Biochemist: What is the target, and where does the binder sit?

Structural biologist: It is a Paenibacillus protein of the UvdE UV-endonuclease family, possibly a single domain. The site comprises strands, neighbouring hydrophobic helix surfaces and several loops. All structures and binding changes here are computed predictions, unconfirmed by measurement.

Biochemist: The target sequence is: MTLENDDKTFTAQETLAVCQNLGVPMVLDIHHQWVNNDGEKPWELWSDILKTWQGNLAQADATLDQPLPPKIHVSSPKSPTELRSHADGVEVAPLLAFLREIAPYTPALDVMIEAKSKDTALFDLMKDLSNFSEEGVKILSEASVEVLA

The starting minibinder, 72 residues long, is: QRRRVWFLSRLVFQVPDERVYEEIKYELARSGKRVMLERLPSRFGIRFEVSVDASQRDEVEAMVREIIRRLQ

Structure prediction before any mutation:
């Protein structure tokens, strides 16, 4: 069982407090935090969020018997500009800012793509990320990158 | 330490019983693909999520659907 912050009601900070109290992993949704926050930057919460993933092997059903990387979600933006763009993809800017800040102490991360146009969302995101190759982003595969500290 | 980020997609399925679920789990494990399965609350049968490398989503979906078709 995991809990995720949303874009209207529960901020990342509120969700973290519940996860800490219940002892369950928190899934941070970057784009939800961008538009629904308590004035914090998402990376400011990350060390505490990471602690919710440590020592808990109940995050997945029995096909994997090893510790999993922490997981975040990325979704379509829901700000006023999201309505204008009608985006079926994932905006890279909030994700990249987050990844750079956590890179020094986060060796591995899983990112779930929650966008409506799943067929093209990965391609567009990877294309956008490739534009930052001289800024510490290395493309490793069709669905993975390395972010330098 | 490696600073790697993997992008995933999720698929959701519902099957009638443990036999079908276990066959899917076995075939996915045998495939060598990086997948994770999580059972979800369900009133009927077994509902589960598959988290898969986002570049392999369509292939894994087709694989699971073929298993379901074969065993129904």
């Amino acid at each position: 069982m995991t809990l995720e912050n949303d874009d209207k009601t529960f901020t990342a900070q509120e969700t973290l407090a519940v996860c800490q109290n219940l002892g369950v992993p928190m899934v941070l949704d970057i784009h939800h935090q961008w538009v629904n926050n308590d004035g914090e930057k998402p990376w400011e919460l990350w060390s505490d969020i990471l602690k919710t993933w440590q020592g808990n092997l109940a995050q997945a059903d029995a096909t994997l018997d090893q510790p999993l990387p922490p997981k975040i979600h990325v979704s379509s933006p829901k700000s006023p500009t999201e309505l204008r763009s009608h985006a079926d993809g994932v905006e890279v800017a909030p994700l990249l800012a987050f990844l750079r800040e956590i890179a020094p102490y986060t060796p591995a991360l899983d990112v779930m793509i929650e966008a409506k146009s799943k067929d093209t969302a990965l391609f567009d995101l990877m294309k956008d990320l490739s534009n930052f190759s001289e800024e510490g982003v290395k493309i490793l595969s069709e669905a993975s990158v390395e972010v330098l500290a | 330490q490696r600073r790697r980020v993997w992008f995933l997609s999720r698929l959701v399925f519902q099957v009638p019983d443990e036999r079908v679920y276990e066959e899917i789990k076995y075939e996915l494990a045998r495939s060598g693909k990086r997948v994770m399965l999580e059972r979800l609350p369900s009133r009927f049968g077994i509902r589960f999520e598959v988290s898969v490398d986002a570049s392999q989503r369509d292939e894994v979906e087709a694989m699971v659907r073929e298993i379901i078709r074969r065993l129904q």

Each step applies swaps to the baseline, the best design so far. Could R4->Y/F7->Y/L8->F, in the binder's first strand, weaken the interaction?

Structural biologist: Yes, it likely weakens it greatly. In the baseline, this strand pairs with target backbone on both sides, and binder F7 sits among hydrophobic target residues including V111, L125 and M126. An added hydroxyl there, or extra bulk at binder position 8, may fit poorly, but the variant cannot be placed reliably and no swap is isolated.

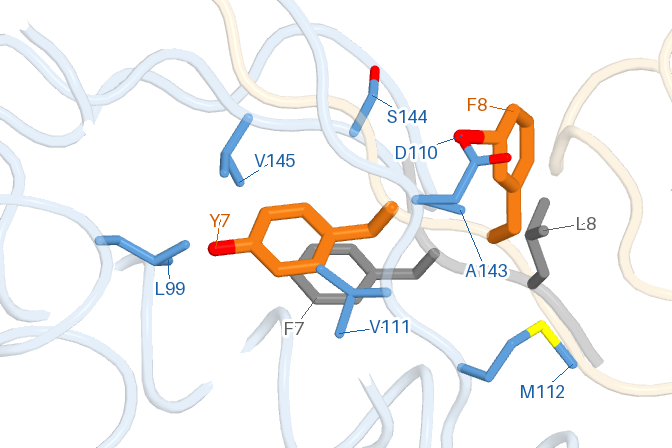
F7->Y and L8->F near target D110, V111, M112 and V145, with old side chains gray, new ones orange and target residues blue. Each close-up shows one of several predicted models, with close polar atoms joined by dashes; the text goes by what most predictions agree on, which may be fewer bonds.

Biochemist: Is R3->D/L37->R/R57->K, spanning two strands and the second helix, a stronger or weaker binder than the baseline?

Structural biologist: A much weaker one is predicted, with no dependable pose. Binder R3 originally hydrogen-bonds to the backbone of target A103 and P104, binder L37 rests against target T63, and binder R57 lies beside target K118. The new charges might disturb the first two contacts, while lysine keeps a like charge at the third.

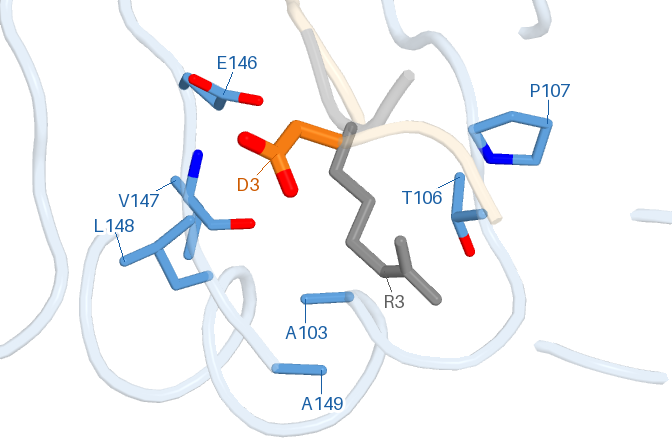
R3->D, laid onto the earlier pose, near target A103, T106 and V147.

Biochemist: In the model, does the loop swap V35->A tighten or loosen the complex?

Structural biologist: It loosens the modelled complex sharply, leaving the binder's placement uncertain. Binder V35 only grazes target L64, so the contacts don't explain why trimming it costs so much.

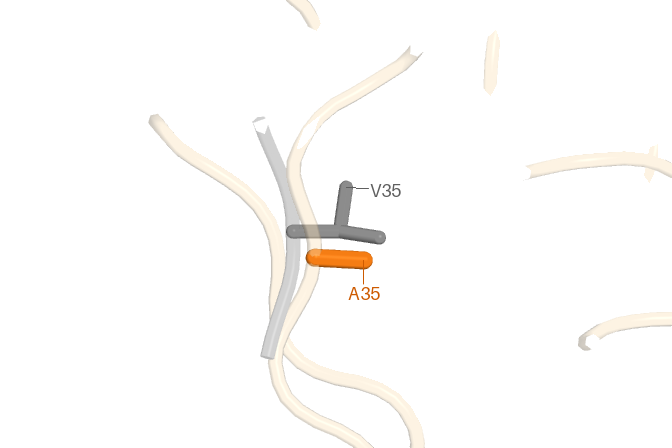
V35->A, laid onto the earlier pose, with no target residue near enough to draw.

Biochemist: Is R39->L/E49->L, in the second and third strands, likely to strengthen binding?

Structural biologist: No, it probably weakens it severely, and no convincing pose emerges. Binder R39 has no steady target partner, and binder E49 only brushes target K71. Replacing two charges with greasy side chains could affect the binder's own fold, but that is conjecture.

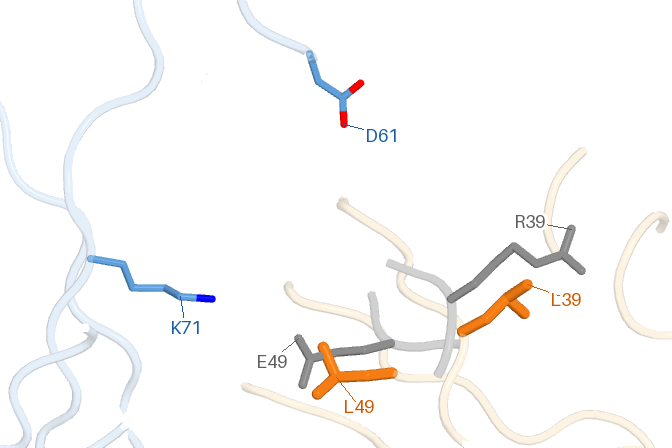
R39->L and E49->L with target D61 and K71.

Biochemist: How does K33->I/E38->L, in a loop and the second strand, compare with the baseline?

Structural biologist: It probably underperforms by a wide margin, so the starting design remains the baseline. Binder K33 makes no lasting contact, and binder E38 just reaches target M1 and Q59. Without a trustworthy pose for the variant, the loss is unexplained.

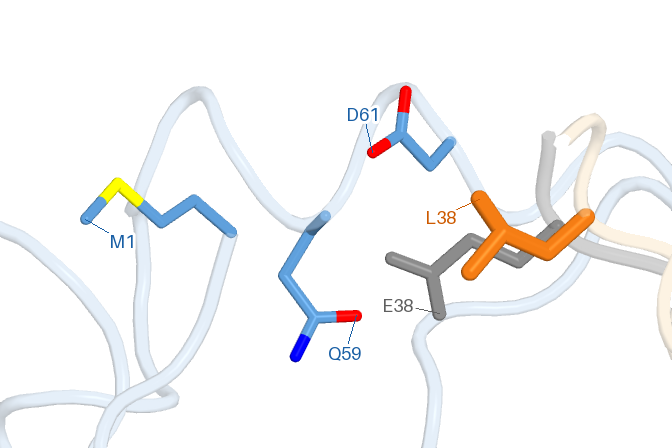
E38->L with target M1, Q59 and D61.

Biochemist: Could R3->I, in the first strand, weaken the interaction?

Structural biologist: Unlikely; it should strengthen it, and it becomes the baseline. Arginine's hydrogen bonds to target A103 and P104 go, but isoleucine keeps the backbone pairing with target V147 and nestles against L99, I102, A103, L109 and their neighbours. This largely hydrophobic patch appears to suit a nonpolar side chain better than a charged one. Binder V5 also gains contact with target L99, though binder W6 loses target A108.

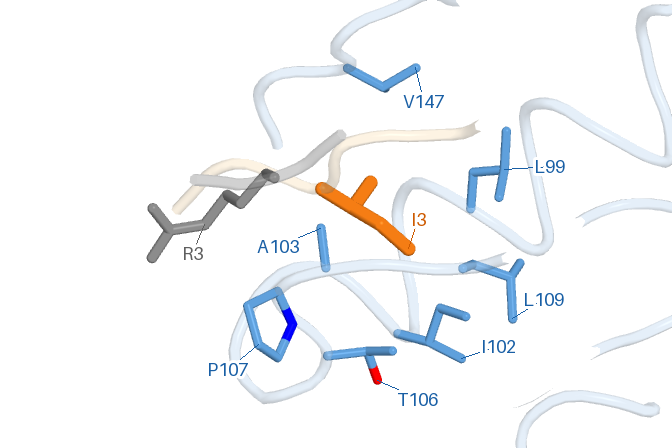
R3->I with target L99, I102, L109 and V147.

Biochemist: Which better describes R2->W/F7->Y/K25->Y, in the first strand and first helix: stronger or weaker?

Structural biologist: Far weaker, by prediction. Binder W2 still touches target E146 but cannot keep arginine's salt bridge, and binder Y25 hardly reaches target D61. Binder Y7 stays in the hydrophobic pocket, where burying a hydroxyl may be costly, and the second helix loses contact with target L122 and E142. The swaps' individual costs can't be separated.

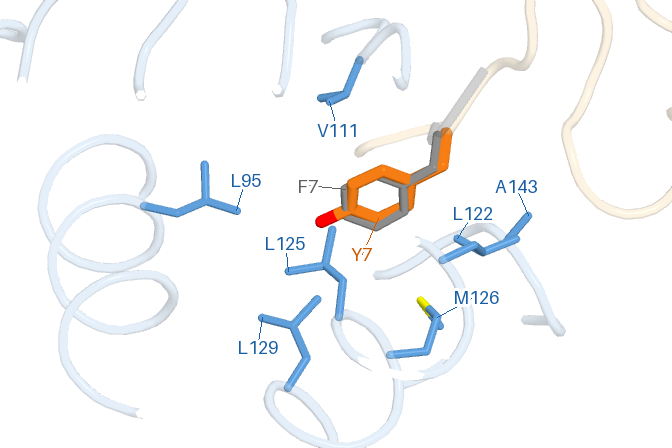
F7->Y among target V111, L122, L125, M126 and L129.

Biochemist: Does Y21->R/V35->A/E66->D, across both helices and a loop, tighten or loosen the modelled complex?

Structural biologist: It tightens it in the model, and all three swaps carry forward. None of the old residues holds a steady target contact in this baseline. Now binder R21 forms a salt bridge with target D61, and the backbone of binder A35 hydrogen-bonds to target T63, while binder D66 stays unengaged. Binder K25 and A29 also settle against that target loop, although binder E22 approaches the like charge of target D61.

V35->A alone is strongly unfavorable in the starting design, so its effect seems to depend on context. Perhaps a small side chain permits a close approach only when other contacts hold the binder in place.

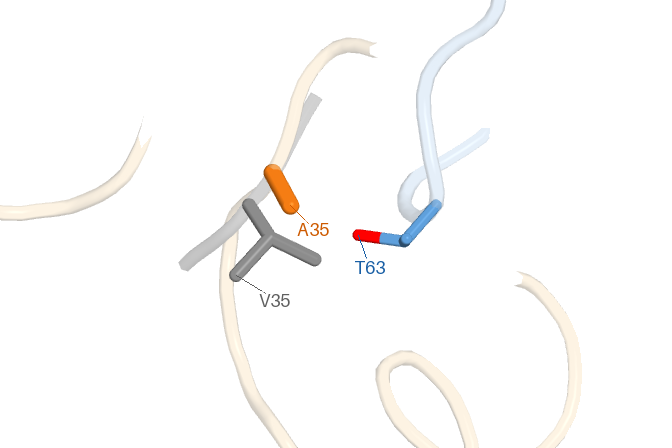
V35->A beside target T63.

Biochemist: Is A29->S, in the first helix, likely to strengthen binding?

Structural biologist: No, it is probably neutral, and it isn't kept. Serine preserves alanine's contact with target T63 and adds a hydrogen bond to its backbone. That bond may only repay the cost of taking the hydroxyl out of water.

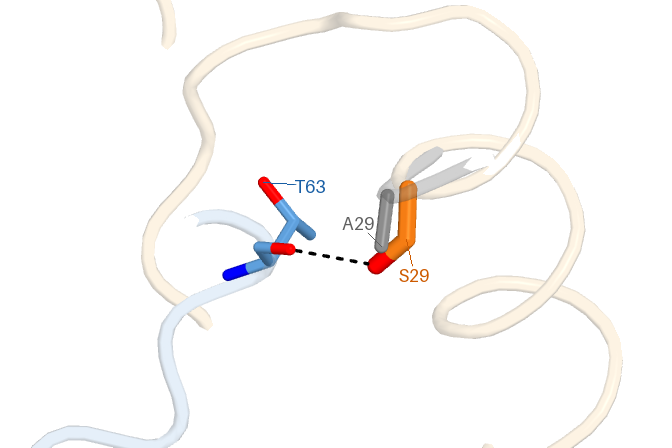
A29->S beside target T63.

Biochemist: Evaluate R2->Q/R10->A/R34->S, in the first strand and a loop, against the baseline.

Structural biologist: It probably matches the baseline, which stays. Salt bridges to target E146, E114 and D110 disappear. However, binder Q2 hydrogen-bonds to target E146, binder A10 still touches target M112, and binder S34 keeps target L64 while bonding to target Q66. Either the bridges contribute little or the new contacts compensate.

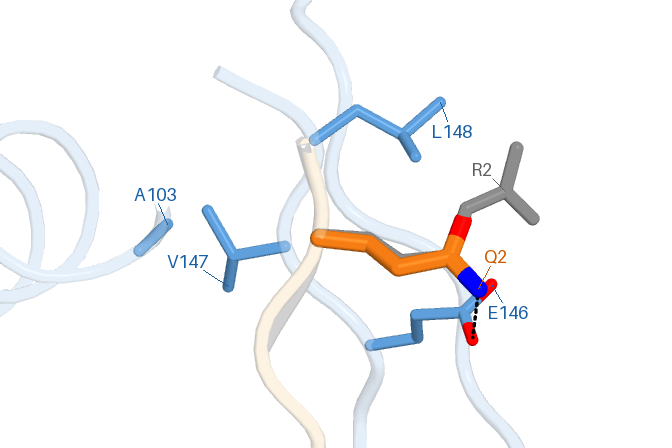
R2->Q with target E146, V147 and L148.

Biochemist: Could K33->I/R39->P, in a loop and the second strand, weaken the interaction?

Structural biologist: Unlikely; it should strengthen it, and both swaps join the baseline. Binder I33 keeps lysine's backbone hydrogen bond to target T63, and binder position 39 has no steady partner before or after. The gains lie elsewhere: binder W6 regains target A108, and binder L28 meets target T63. Proline restricts the backbone, so an indirect effect on shape is plausible, but neither swap can take sole credit. K33->I also belongs to an earlier unfavorable pair.

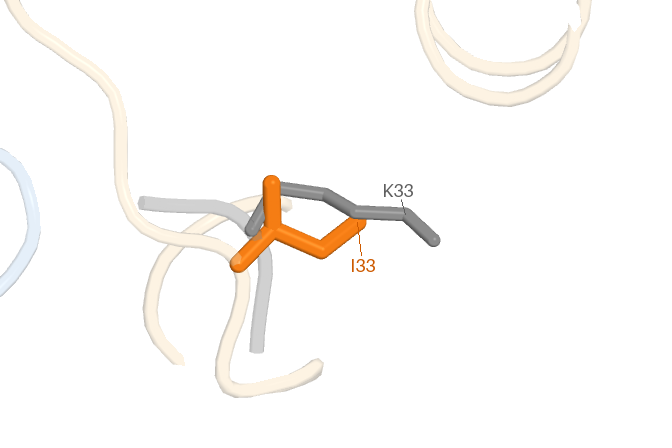
K33->I, with no target residue near enough to draw.

Biochemist: Is the R2->G variant, at the start of the first strand, a stronger or weaker binder?

Structural biologist: Neither; it is predicted to bind equivalently, so arginine stays. Glycine gives up the salt bridge to target E146 and only skims target L148. Binder Q1 loses its contacts, and binder R4 loses its own bridge to target E146. This tip of the strand apparently contributes little.

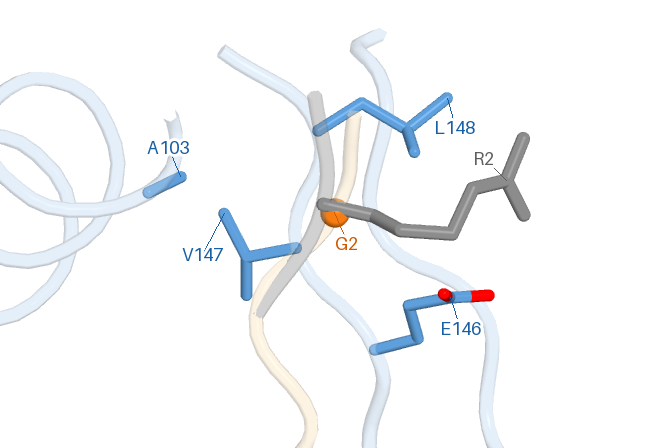
R2->G with target A103, E146 and L148.

Biochemist: In the model, does R21->Y/A35->V/S51->A, in the first helix, a loop and the third strand, tighten or loosen the complex?

Structural biologist: It loosens the modelled complex greatly. The two reversions remove the salt bridge to target D61 and the hydrogen bonds to target T63, and binder K25 also lets go of target D61. Binder position 51 barely reaches the target with either side chain. This suggests that the grip on the target loop matters, without singling out one swap.

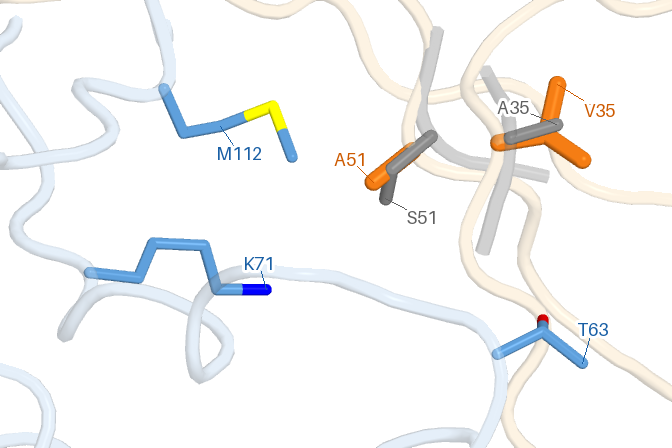
A35->V and S51->A with target T63, K71 and M112.

Biochemist: Is I3->F, in the first strand, likely to strengthen binding?

Structural biologist: No, probably neutral, and isoleucine remains. Phenylalanine covers the same patch and adds target P107, but neighbouring binder residues lose contacts with target E146, L148 and A149. The patch seems to accept either hydrophobic shape without rewarding extra size.

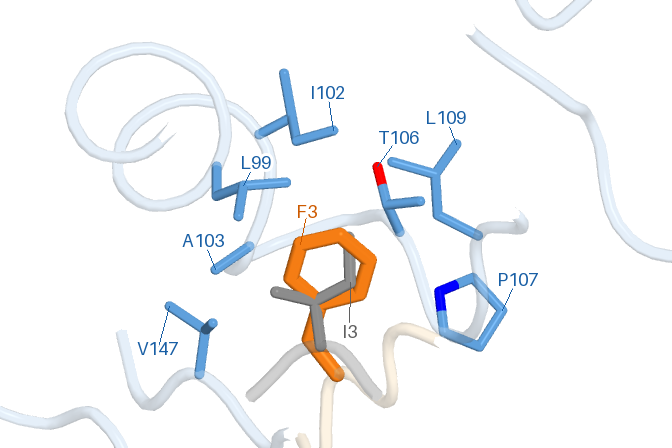
I3->F with target L99, I102, P107 and V147.

Biochemist: How does R4->K, next along that strand, compare with the baseline?

Structural biologist: It probably matches it and isn't adopted. Lysine keeps the backbone bonds to target P107 and L109 and still touches target E146, but loses the salt bridge and the contact with target L140. The backbone pairing may matter more here than those side-chain contacts.

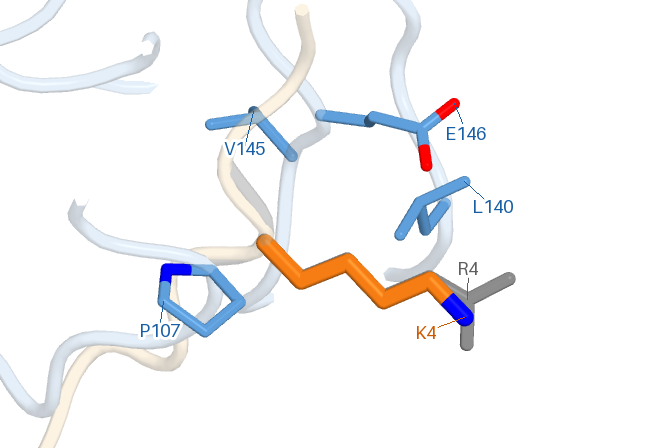
R4->K with target P107, L140 and E146.

Biochemist: Could F7->K/R10->Q/A29->V, in the first strand and first helix, weaken the interaction?

Structural biologist: Yes, it likely weakens it drastically, with no reliable pose. Lysine would put a charge into the hydrophobic pocket that binder F7 fills, making it the main suspect. Binder R10 bridges to target E114, though an earlier neutral step tolerates losing that. Valine might also crowd target T63, where binder A29 rests.

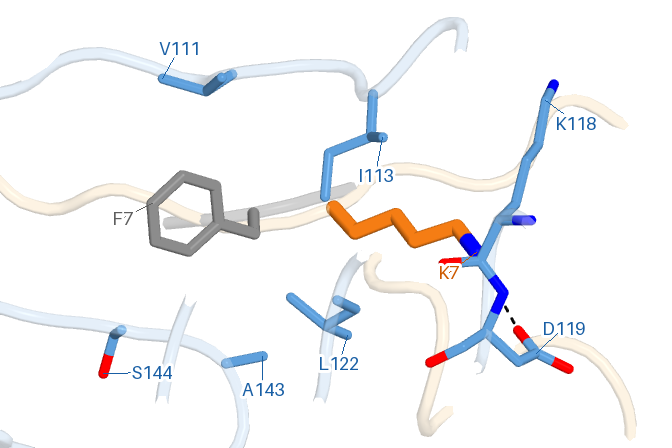
F7->K with target V111, I113, L122 and A143.

Biochemist: Which design is best overall?

Structural biologist: The one carrying R3->I/Y21->R/K33->I/V35->A/R39->P/E66->D. It is predicted to bind far better than the start, with a confidently modelled interface.

Its sequence is: QRIRVWFLSRLVFQVPDERVREEIKYELARSGIRAMLEPLPSRFGIRFEVSVDASQRDEVEAMVRDIIRRLQ

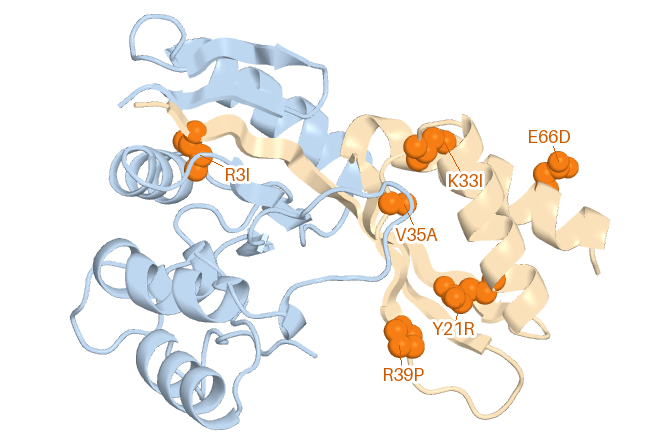
The final complex, with the target pale blue, the binder pale orange and side chains that differ from the start as orange spheres.

Biochemist: What does this target want from a binder?

Structural biologist: The predictions favor a strand, binder positions 3 to 8, that pairs with target backbone on both sides and directs hydrophobic side chains inward. That means isoleucine or phenylalanine at 3 and phenylalanine at 7, with the unvaried V5 between them. They also favor a grip on target D61 and T63, with arginine at binder 21 and alanine at 35 together, supported by K25 and a small residue at 29. Binder I33 and P39 are favored as a pair.

The salt bridges from binder positions 2, 4, 10 and 34 look replaceable. The predictions argue against a charge at binder 3, a hydroxyl or charge at 7, and leucine at 38, 39 or 49, although most of those warnings come from combined swaps.